# Fitting a nanobody to a bacterial DUF427 protein

A protein surface that mixes exposed hydrophobic side chains with charged ones poses a double problem: a binder has to cover the greasy parts without stranding a charge away from water. The site considered here, on a bacterial DUF427 domain-containing protein, was of this kind, with phenylalanine, leucine and methionine lying among acids and arginines on strands and loops.

The target sequence: MVSAIWNDATIATSNETVVVEGNHYFPPSAVDFGLLEMSPHTSVCPIKGTARYFHVRVGDALNANAAWTYPDPTPEAEGIRDHVAFWKGVDVA

The starting nanobody: EVQLVESGGGLVQPGGSLTLSCAASGFTISRSGMAWYRQAPGKKRELVAAILLTWRKEYMDSVKGRFTISRDNAKNSVYLQMNSLRAEDTAVYYCARLRGNSLTPDSWGQGTLVTVSS

Folding the sequences together gives this model.
Amino acid sequence: MVSAIWNDATIATSNETVVVEGNHYFPPSAVDFGLLEMSPHTSVCPIKGTARYFHVRVGDALNANAAWTYPDPTPEAEGIRDHVAFWKGVDVA
Amino acid sequence: EVQLVESGGGLVQPGGSLTLSCAASGFTISRSGMAWYRQAPGKKRELVAAILLTWRKEYMDSVKGRFTISRDNAKNSVYLQMNSLRAEDTAVYYCARLRGNSLTPDSWGQGTLVTVSS
């Protein structure tokens, strides 16, 4: 059981995360999208494709671009399609 | 109060194009999946296109390649570009807000009529 927690809120909990390059990718069914807001920010990974980002919002507190996902991954990264990973102080354990 | 207001419907000839717009108020669409549904006379309301919180787009098979859903979060609006229209596309088109990252609608607009006829 792995959880993603920020500012005393549990954003995701799953026994079925996929670990890639040290990051836990949570299946979308395990994610509380009520704590996420779409960001216009993107990044490109040559291996995985284009990442789209979310802000994490807990009440009035915002952790900008603290989550990411690959909605259209490369074939090599198909196993993490639509999974959500976290960084920037989000506690993943 | 959540409101979804569709516009852009009308009468168009087969092969023509229309753009539907949905203006949302009472919530920010950057926190929701959004969808277009349609209902033809005597038929059930059916999903046409959805754009999920993971940016995943879903289309019914008969519209793939002809229709495109998009969103403009800054304008709090969703669009449906409809190309190569056919008589069977005639329906009332509804904008919907989706619950979470699912294809389950929780709010609806009042609809805009699209008629494809010679």

All structures and outcomes were computed rather than measured, with each substitution judged by how a structure predictor scored the interface. Residues are numbered sequentially along each chain, not by an antibody scheme.

In the starting model, the binder's first recognition loop, CDR1, lay against target G34, E37 and M38. In CDR2, L53, T54 and W55 covered a patch including target F33, M38 and F54, while R56 paired with target D82. Framework R71 rested on target M38, and CDR3 N101 on target F33.

## 1. R56→L

R56→L was predicted to be severely damaging. The CDR2 arginine had formed a salt bridge with target D82, which leucine cannot do, and the mutant could not be placed reliably on the target. This acidic spot probably suited a positive partner better than a hydrocarbon.

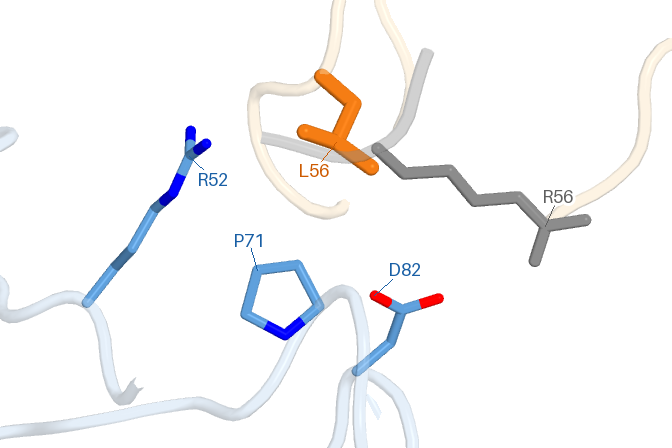
Binder R56→L near target R52, P71 and D82, with the old side chain gray, the new one orange and target residues blue. Throughout, dashed lines are the polar contacts of just the one model drawn; only those that persist from model to model count as bonds in the text.

## 2. R31→K

With R31→K, computed binding went down sharply. In CDR1, R31 had hydrogen-bonded to the backbone of target G34 and lain against E37, despite the target's like-charged R57 nearby. Lysine preserved the charge but gave no dependable complex, suggesting that arginine's reach and flat hydrogen-bonding head mattered.

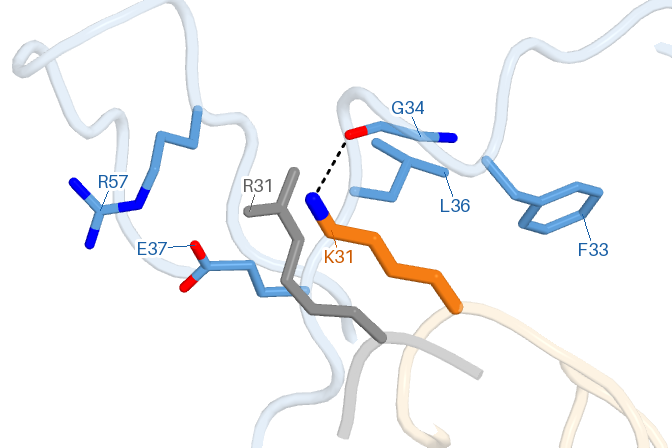
Binder R31→K beside target G34, E37 and R57.

## 3. R31→N + L53→M

R31→N + L53→M was far superior by the score and became the running best. In CDR2, L53 had touched target F33 and M38; methionine kept both and also reached L36 and F54. Binder N31 only grazed target L36 and E37, giving up the bond to G34 but escaping the charge of R57, and binder S30 lost its hydrogen bond to target E37. Fuller hydrophobic packing plausibly outweighed these losses, though neither substitution was tested alone.

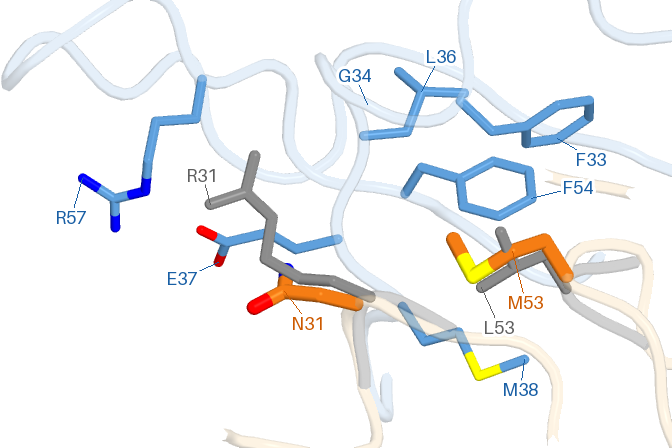
Binder R31→N + L53→M among target F33, L36, E37, M38 and F54.

## 4. T54→N + R56→K

Computed binding fell steeply for T54→N + R56→K. Binder T54 had sat against target F33 and D82, whereas asparagine merely brushed F33, F54 and P71. Binder K56 made a salt bridge to target D82, where arginine had simply packed in the running best, but also approached the target's positive R81. Binder M53 and W55 lost contact with target F54 and P71, respectively, so the ion pair seemed a poor trade for a loosened CDR2.

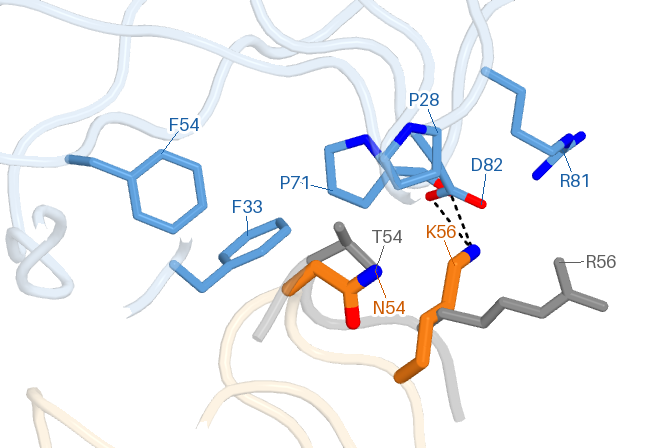
Binder T54→N + R56→K near target F33, F54, P71, R81 and D82.

## 5. M53→I

M53→I was inferior by the score. Isoleucine retained target F33 and M38 but missed L36 and F54. Both side chains are hydrophobic, so this single substitution pointed to shape: flexible, unbranched methionine could probably extend where the shorter, branched isoleucine could not.

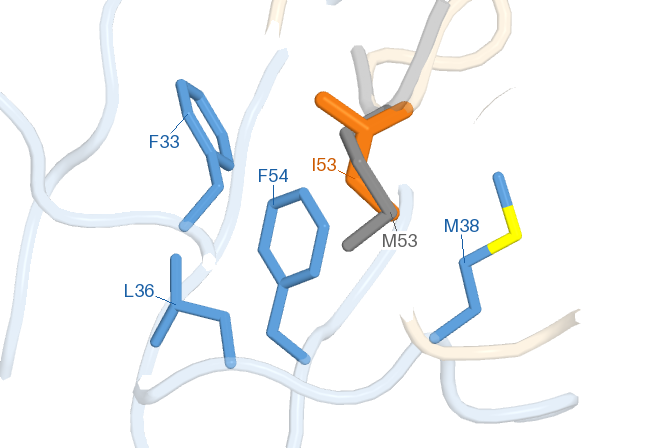
Binder M53→I with target F33, L36, M38 and F54.

## 6. M53→L + R99→T + N101→A

The prediction for M53→L + R99→T + N101→A was strongly damaging. The mutant gave up the broadly packed methionine and the CDR3 asparagine that touched target F33, while binder R99 had no lasting contact to lose. No trustworthy arrangement emerged, and the cost could not be divided among the substitutions.

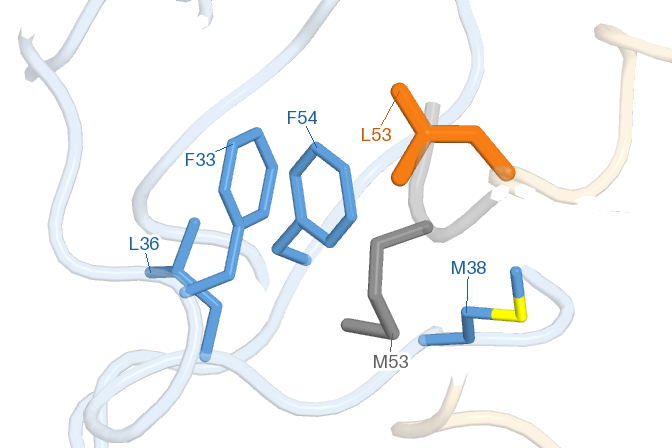
Binder M53→L laid onto the earlier design's pose, with target F33, L36, M38 and F54.

## 7. M53→L + R99→S + L103→Y

M53→L + R99→S + L103→Y was far inferior by the score. Its placement was uncertain, and neither R99 nor L103 in CDR3 had consistently touched the target. The return to leucine, shared with the previous mutant, was the natural suspect, although an altered CDR3 shape could also have contributed.

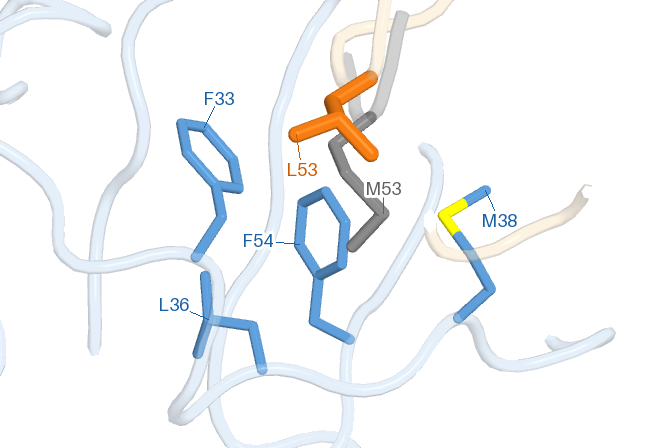
Binder M53→L beside target F33, L36, M38 and F54.

## 8. T28→S + S30→D + N31→R

Computed binding went up with T28→S + S30→D + N31→R, making this CDR1 mutant the running best. Replacing the glancing asparagine, R31 recovered its hydrogen bond to the target's G34 backbone and its packing on E37, again near R57. Binder position 28 stayed out of steady contact, and D30 kept serine's backbone-to-backbone hydrogen bond with target M38. The restored arginine offered the most visible explanation, but its effect was not isolated.

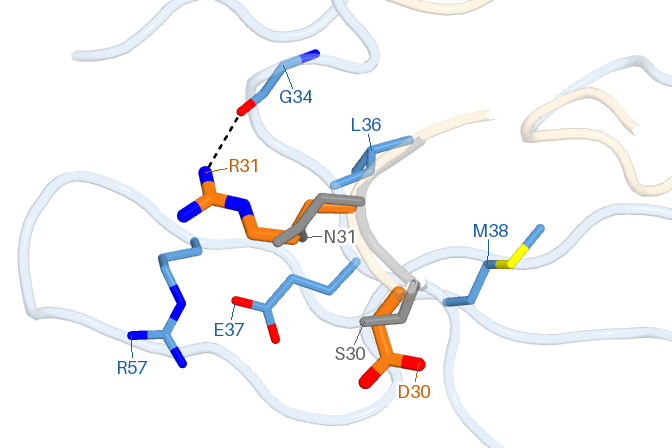
Binder S30→D + N31→R near target G34, E37, M38 and R57.

## 9. L52→I

L52→I sent computed binding far down. This CDR2 leucine had only skimmed target M38, yet its isomer produced no reliable complex. Direct contacts did not explain the result; branching closer to the backbone may have disturbed the loop.

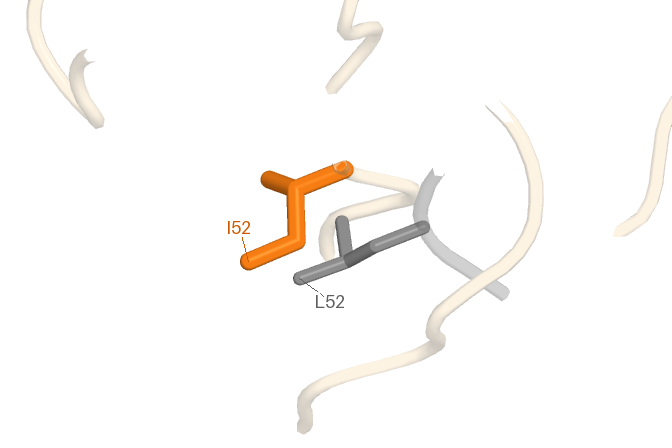
Binder L52→I, with no target residue close enough to be drawn.

## 10. D30→Y + R31→Y + L52→I

D30→Y + R31→Y + L52→I was predicted to be highly damaging. Bulky rings replaced the CDR1 residues that had hydrogen-bonded to target M38 and G34, and the binder's position became uncertain. Because L52→I had been so costly alone, this mutant said little about the tyrosines themselves.

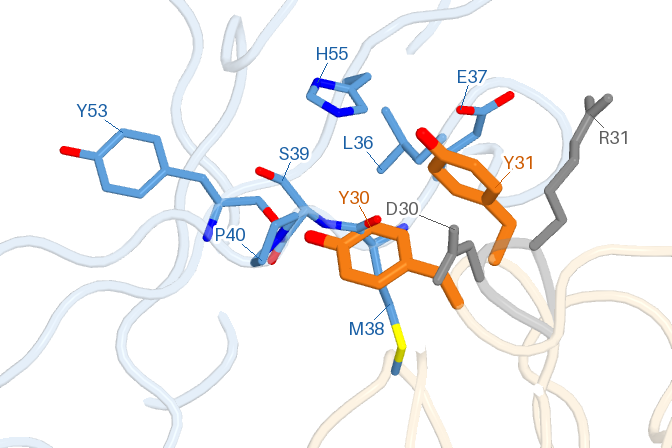
Binder D30→Y + R31→Y laid onto the earlier design's pose, near target L36, E37, M38 and S39.

## 11. I29→W + M53→W

By the score, I29→W + M53→W was greatly inferior. Binder W29 lost isoleucine's faint touch on target M38, while binder W53 kept target F33 and F54 but exchanged L36 for M38. New contacts appeared: binder R31 hydrogen-bonded to the target's L36 backbone, binder K57 paired with target D72, and binder N73 met target M38.

However, binder D30 lost its backbone bond to target M38, and R31 left target E37 and R57. The large rings apparently shifted the interface, and the added contacts did not make up for those displaced.

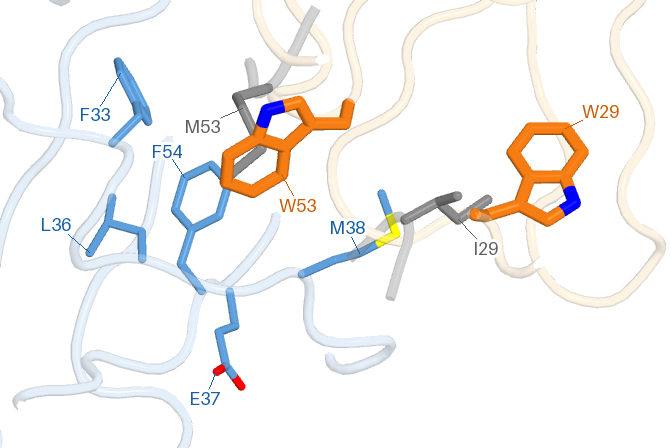
Binder I29→W + M53→W among target F33, L36, E37, M38 and F54.

## 12. T54→Q + N101→V

Computed binding dropped heavily with T54→Q + N101→V. Both original residues had leaned on target F33, and T54 also on target D82. The mutant had no convincing docked structure. Glutamine may have been too long for threonine's space, but valine could also have been responsible.

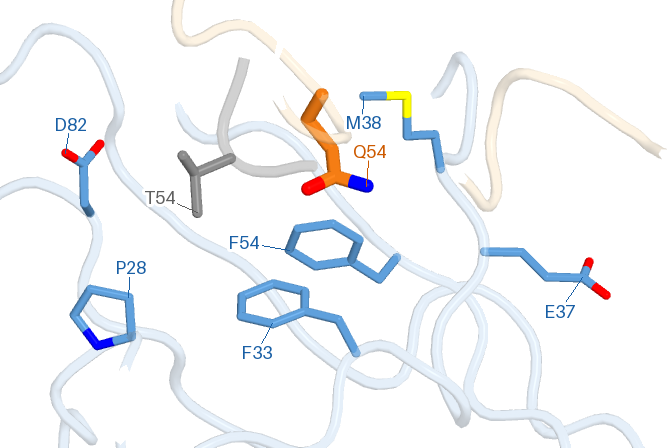
Binder T54→Q laid onto the earlier design's pose, near target P28, F33, F54 and D82.

## 13. I29→R + T54→S

I29→R + T54→S came out far inferior by the score. Binder R29, like isoleucine, hardly reached target M38, and binder S54 kept target F33 but lost D82. Binder W55 gained a hydrogen bond to the target's Y53 backbone, while M53 slipped off target L36. Either the missing threonine methyl or the new CDR1 charge might have unsettled the packing.

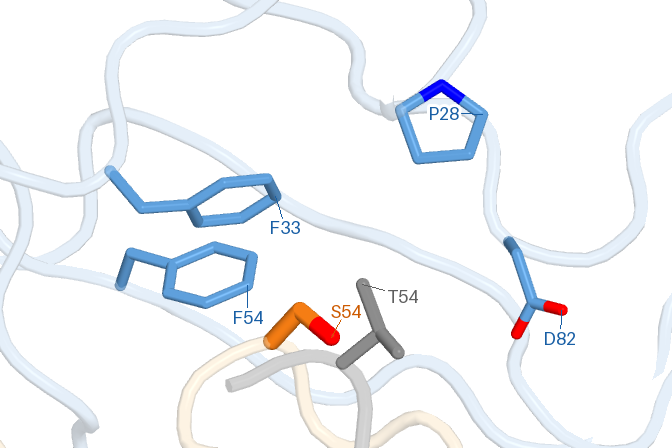
Binder T54→S with target P28, F33, F54 and D82.

## 14. D30→E + L52→Y + G100→E

D30→E + L52→Y + G100→E was predicted to be very damaging. Binder D30 had bonded to target M38 through its backbone, L52 had lightly touched the same residue, and G100 in CDR3 had no regular partner. Without a credible model of the complex, crowding at position 52 and an ill-placed charge at 100 both remained conjectures.

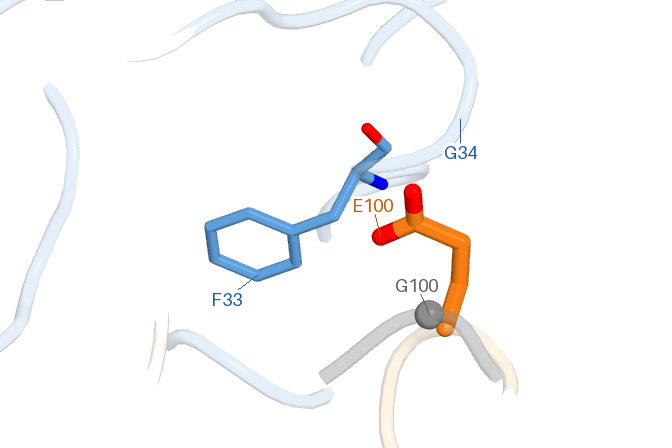
Binder G100→E laid onto the earlier design's pose, beside target F33 and G34.

## 15. W55→Q

W55→Q brought a large fall in computed binding. The CDR2 tryptophan had spread across target M38, R52, F54, T69 and P71, and without it the binder found no well-defined position. Smaller, polar glutamine presumably could not replace the broad face of the indole ring.

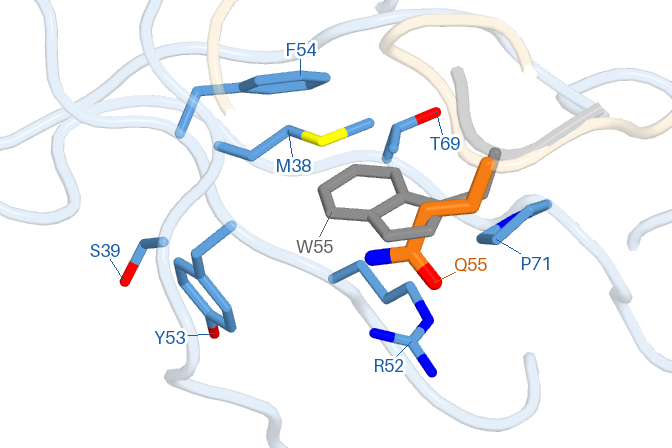
Binder W55→Q laid onto the earlier design's pose, among target M38, R52, F54, T69 and P71.

## 16. G100→L

G100→L was predicted to be advantageous and became the running best. Where glycine had made no steady contact, leucine settled onto target F33 and G34. Binder T54 lost its contact with target D82, but covering more of the exposed phenylalanine from CDR3 probably more than compensated.

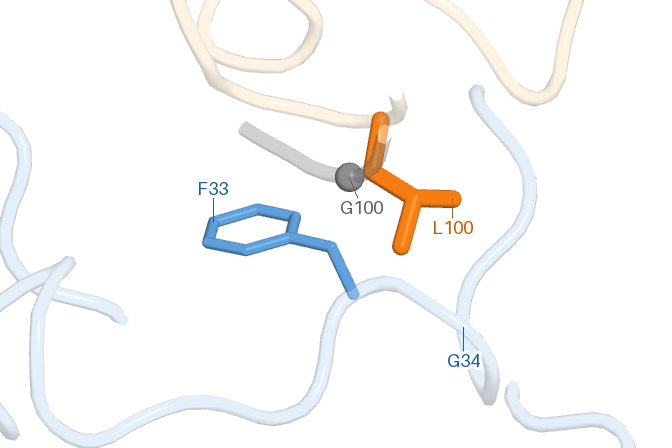
Binder G100→L beside target F33 and G34.

## 17. L52→K + M53→P + L100→G

With L52→K + M53→P + L100→G, computed binding plunged. The mutant removed methionine's packing on target F33, L36 and M38, stripped the CDR3 leucine from target F33 and G34, and put a charge at the sensitive binder position 52. Proline may also have distorted CDR2. No reliable complex remained to distinguish these effects.

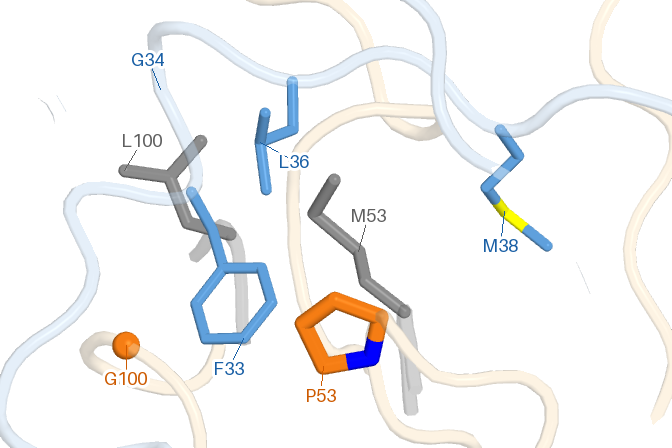
Binder M53→P + L100→G near target F33, G34, L36 and M38.

## 18. I29→L + R31→D

I29→L + R31→D was much inferior by the score. In the running best, binder R31 formed a salt bridge with target E37, while I29 just grazed target M38. Aspartate would probably have repelled E37, whatever its attraction to target R57, but the mutant's placement was uncertain and I29→L may have shared the cost.

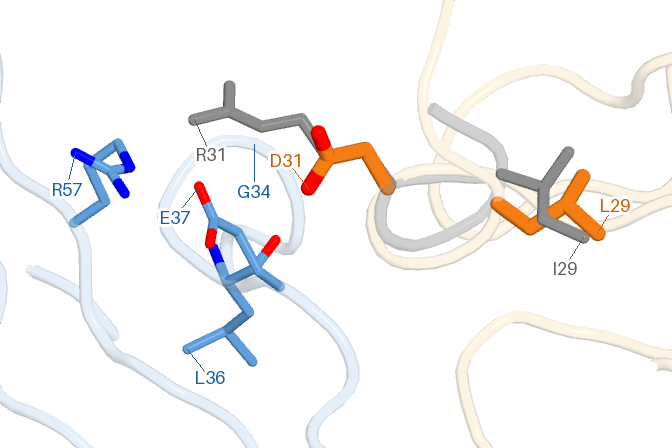
Binder I29→L + R31→D laid onto the earlier design's pose, near target G34, L36, E37 and R57.

## The resulting design and the target's preferences

The best design overall was mutant 16, far superior to the start by the score and with a confidently modelled interface. It carried T28→S + S30→D + L53→M + G100→L, with R31 restored along the way.

Its sequence: EVQLVESGGGLVQPGGSLTLSCAASGFSIDRSGMAWYRQAPGKKRELVAAILMTWRKEYMDSVKGRFTISRDNAKNSVYLQMNSLRAEDTAVYYCARLRLNSLTPDSWGQGTLVTVSS

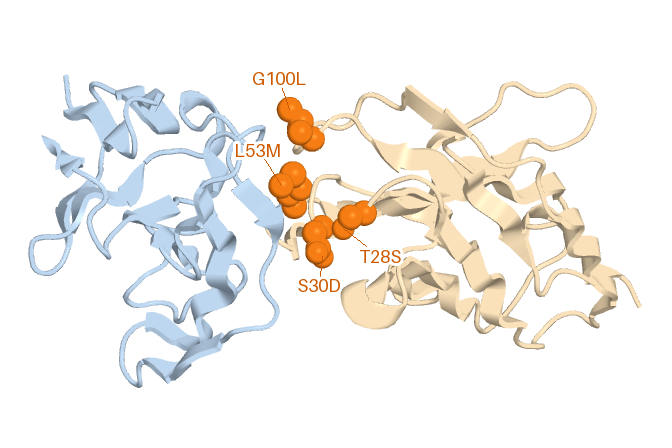
The whole final complex, with the target pale blue, the binder pale orange and side chains that differ from the start as orange spheres.

The predictions favored a hydrophobic center built on the binder's CDR2: a flexible methionine at 53 over target F33, L36 and M38, and a broad tryptophan at 55 against target M38, R52, F54, T69 and P71. A leucine at binder position 100 added cover for target F33, alongside the compact T54 and N101. Around this center, they favored arginines at binder positions 31 and 56, facing target E37 and D82, and a backbone hydrogen bond from position 30 to target M38.

They disfavored branched isoleucine at binder position 53, a smaller polar residue at 55 and an uncharged leucine at 56. Combinations that put bulky aromatics into CDR1 or altered T54 also fared badly, though individual blame was unresolved. Even L52→I and R31→K sharply lowered predicted binding, suggesting that this target required the particular shape of a side chain as well as its chemical class.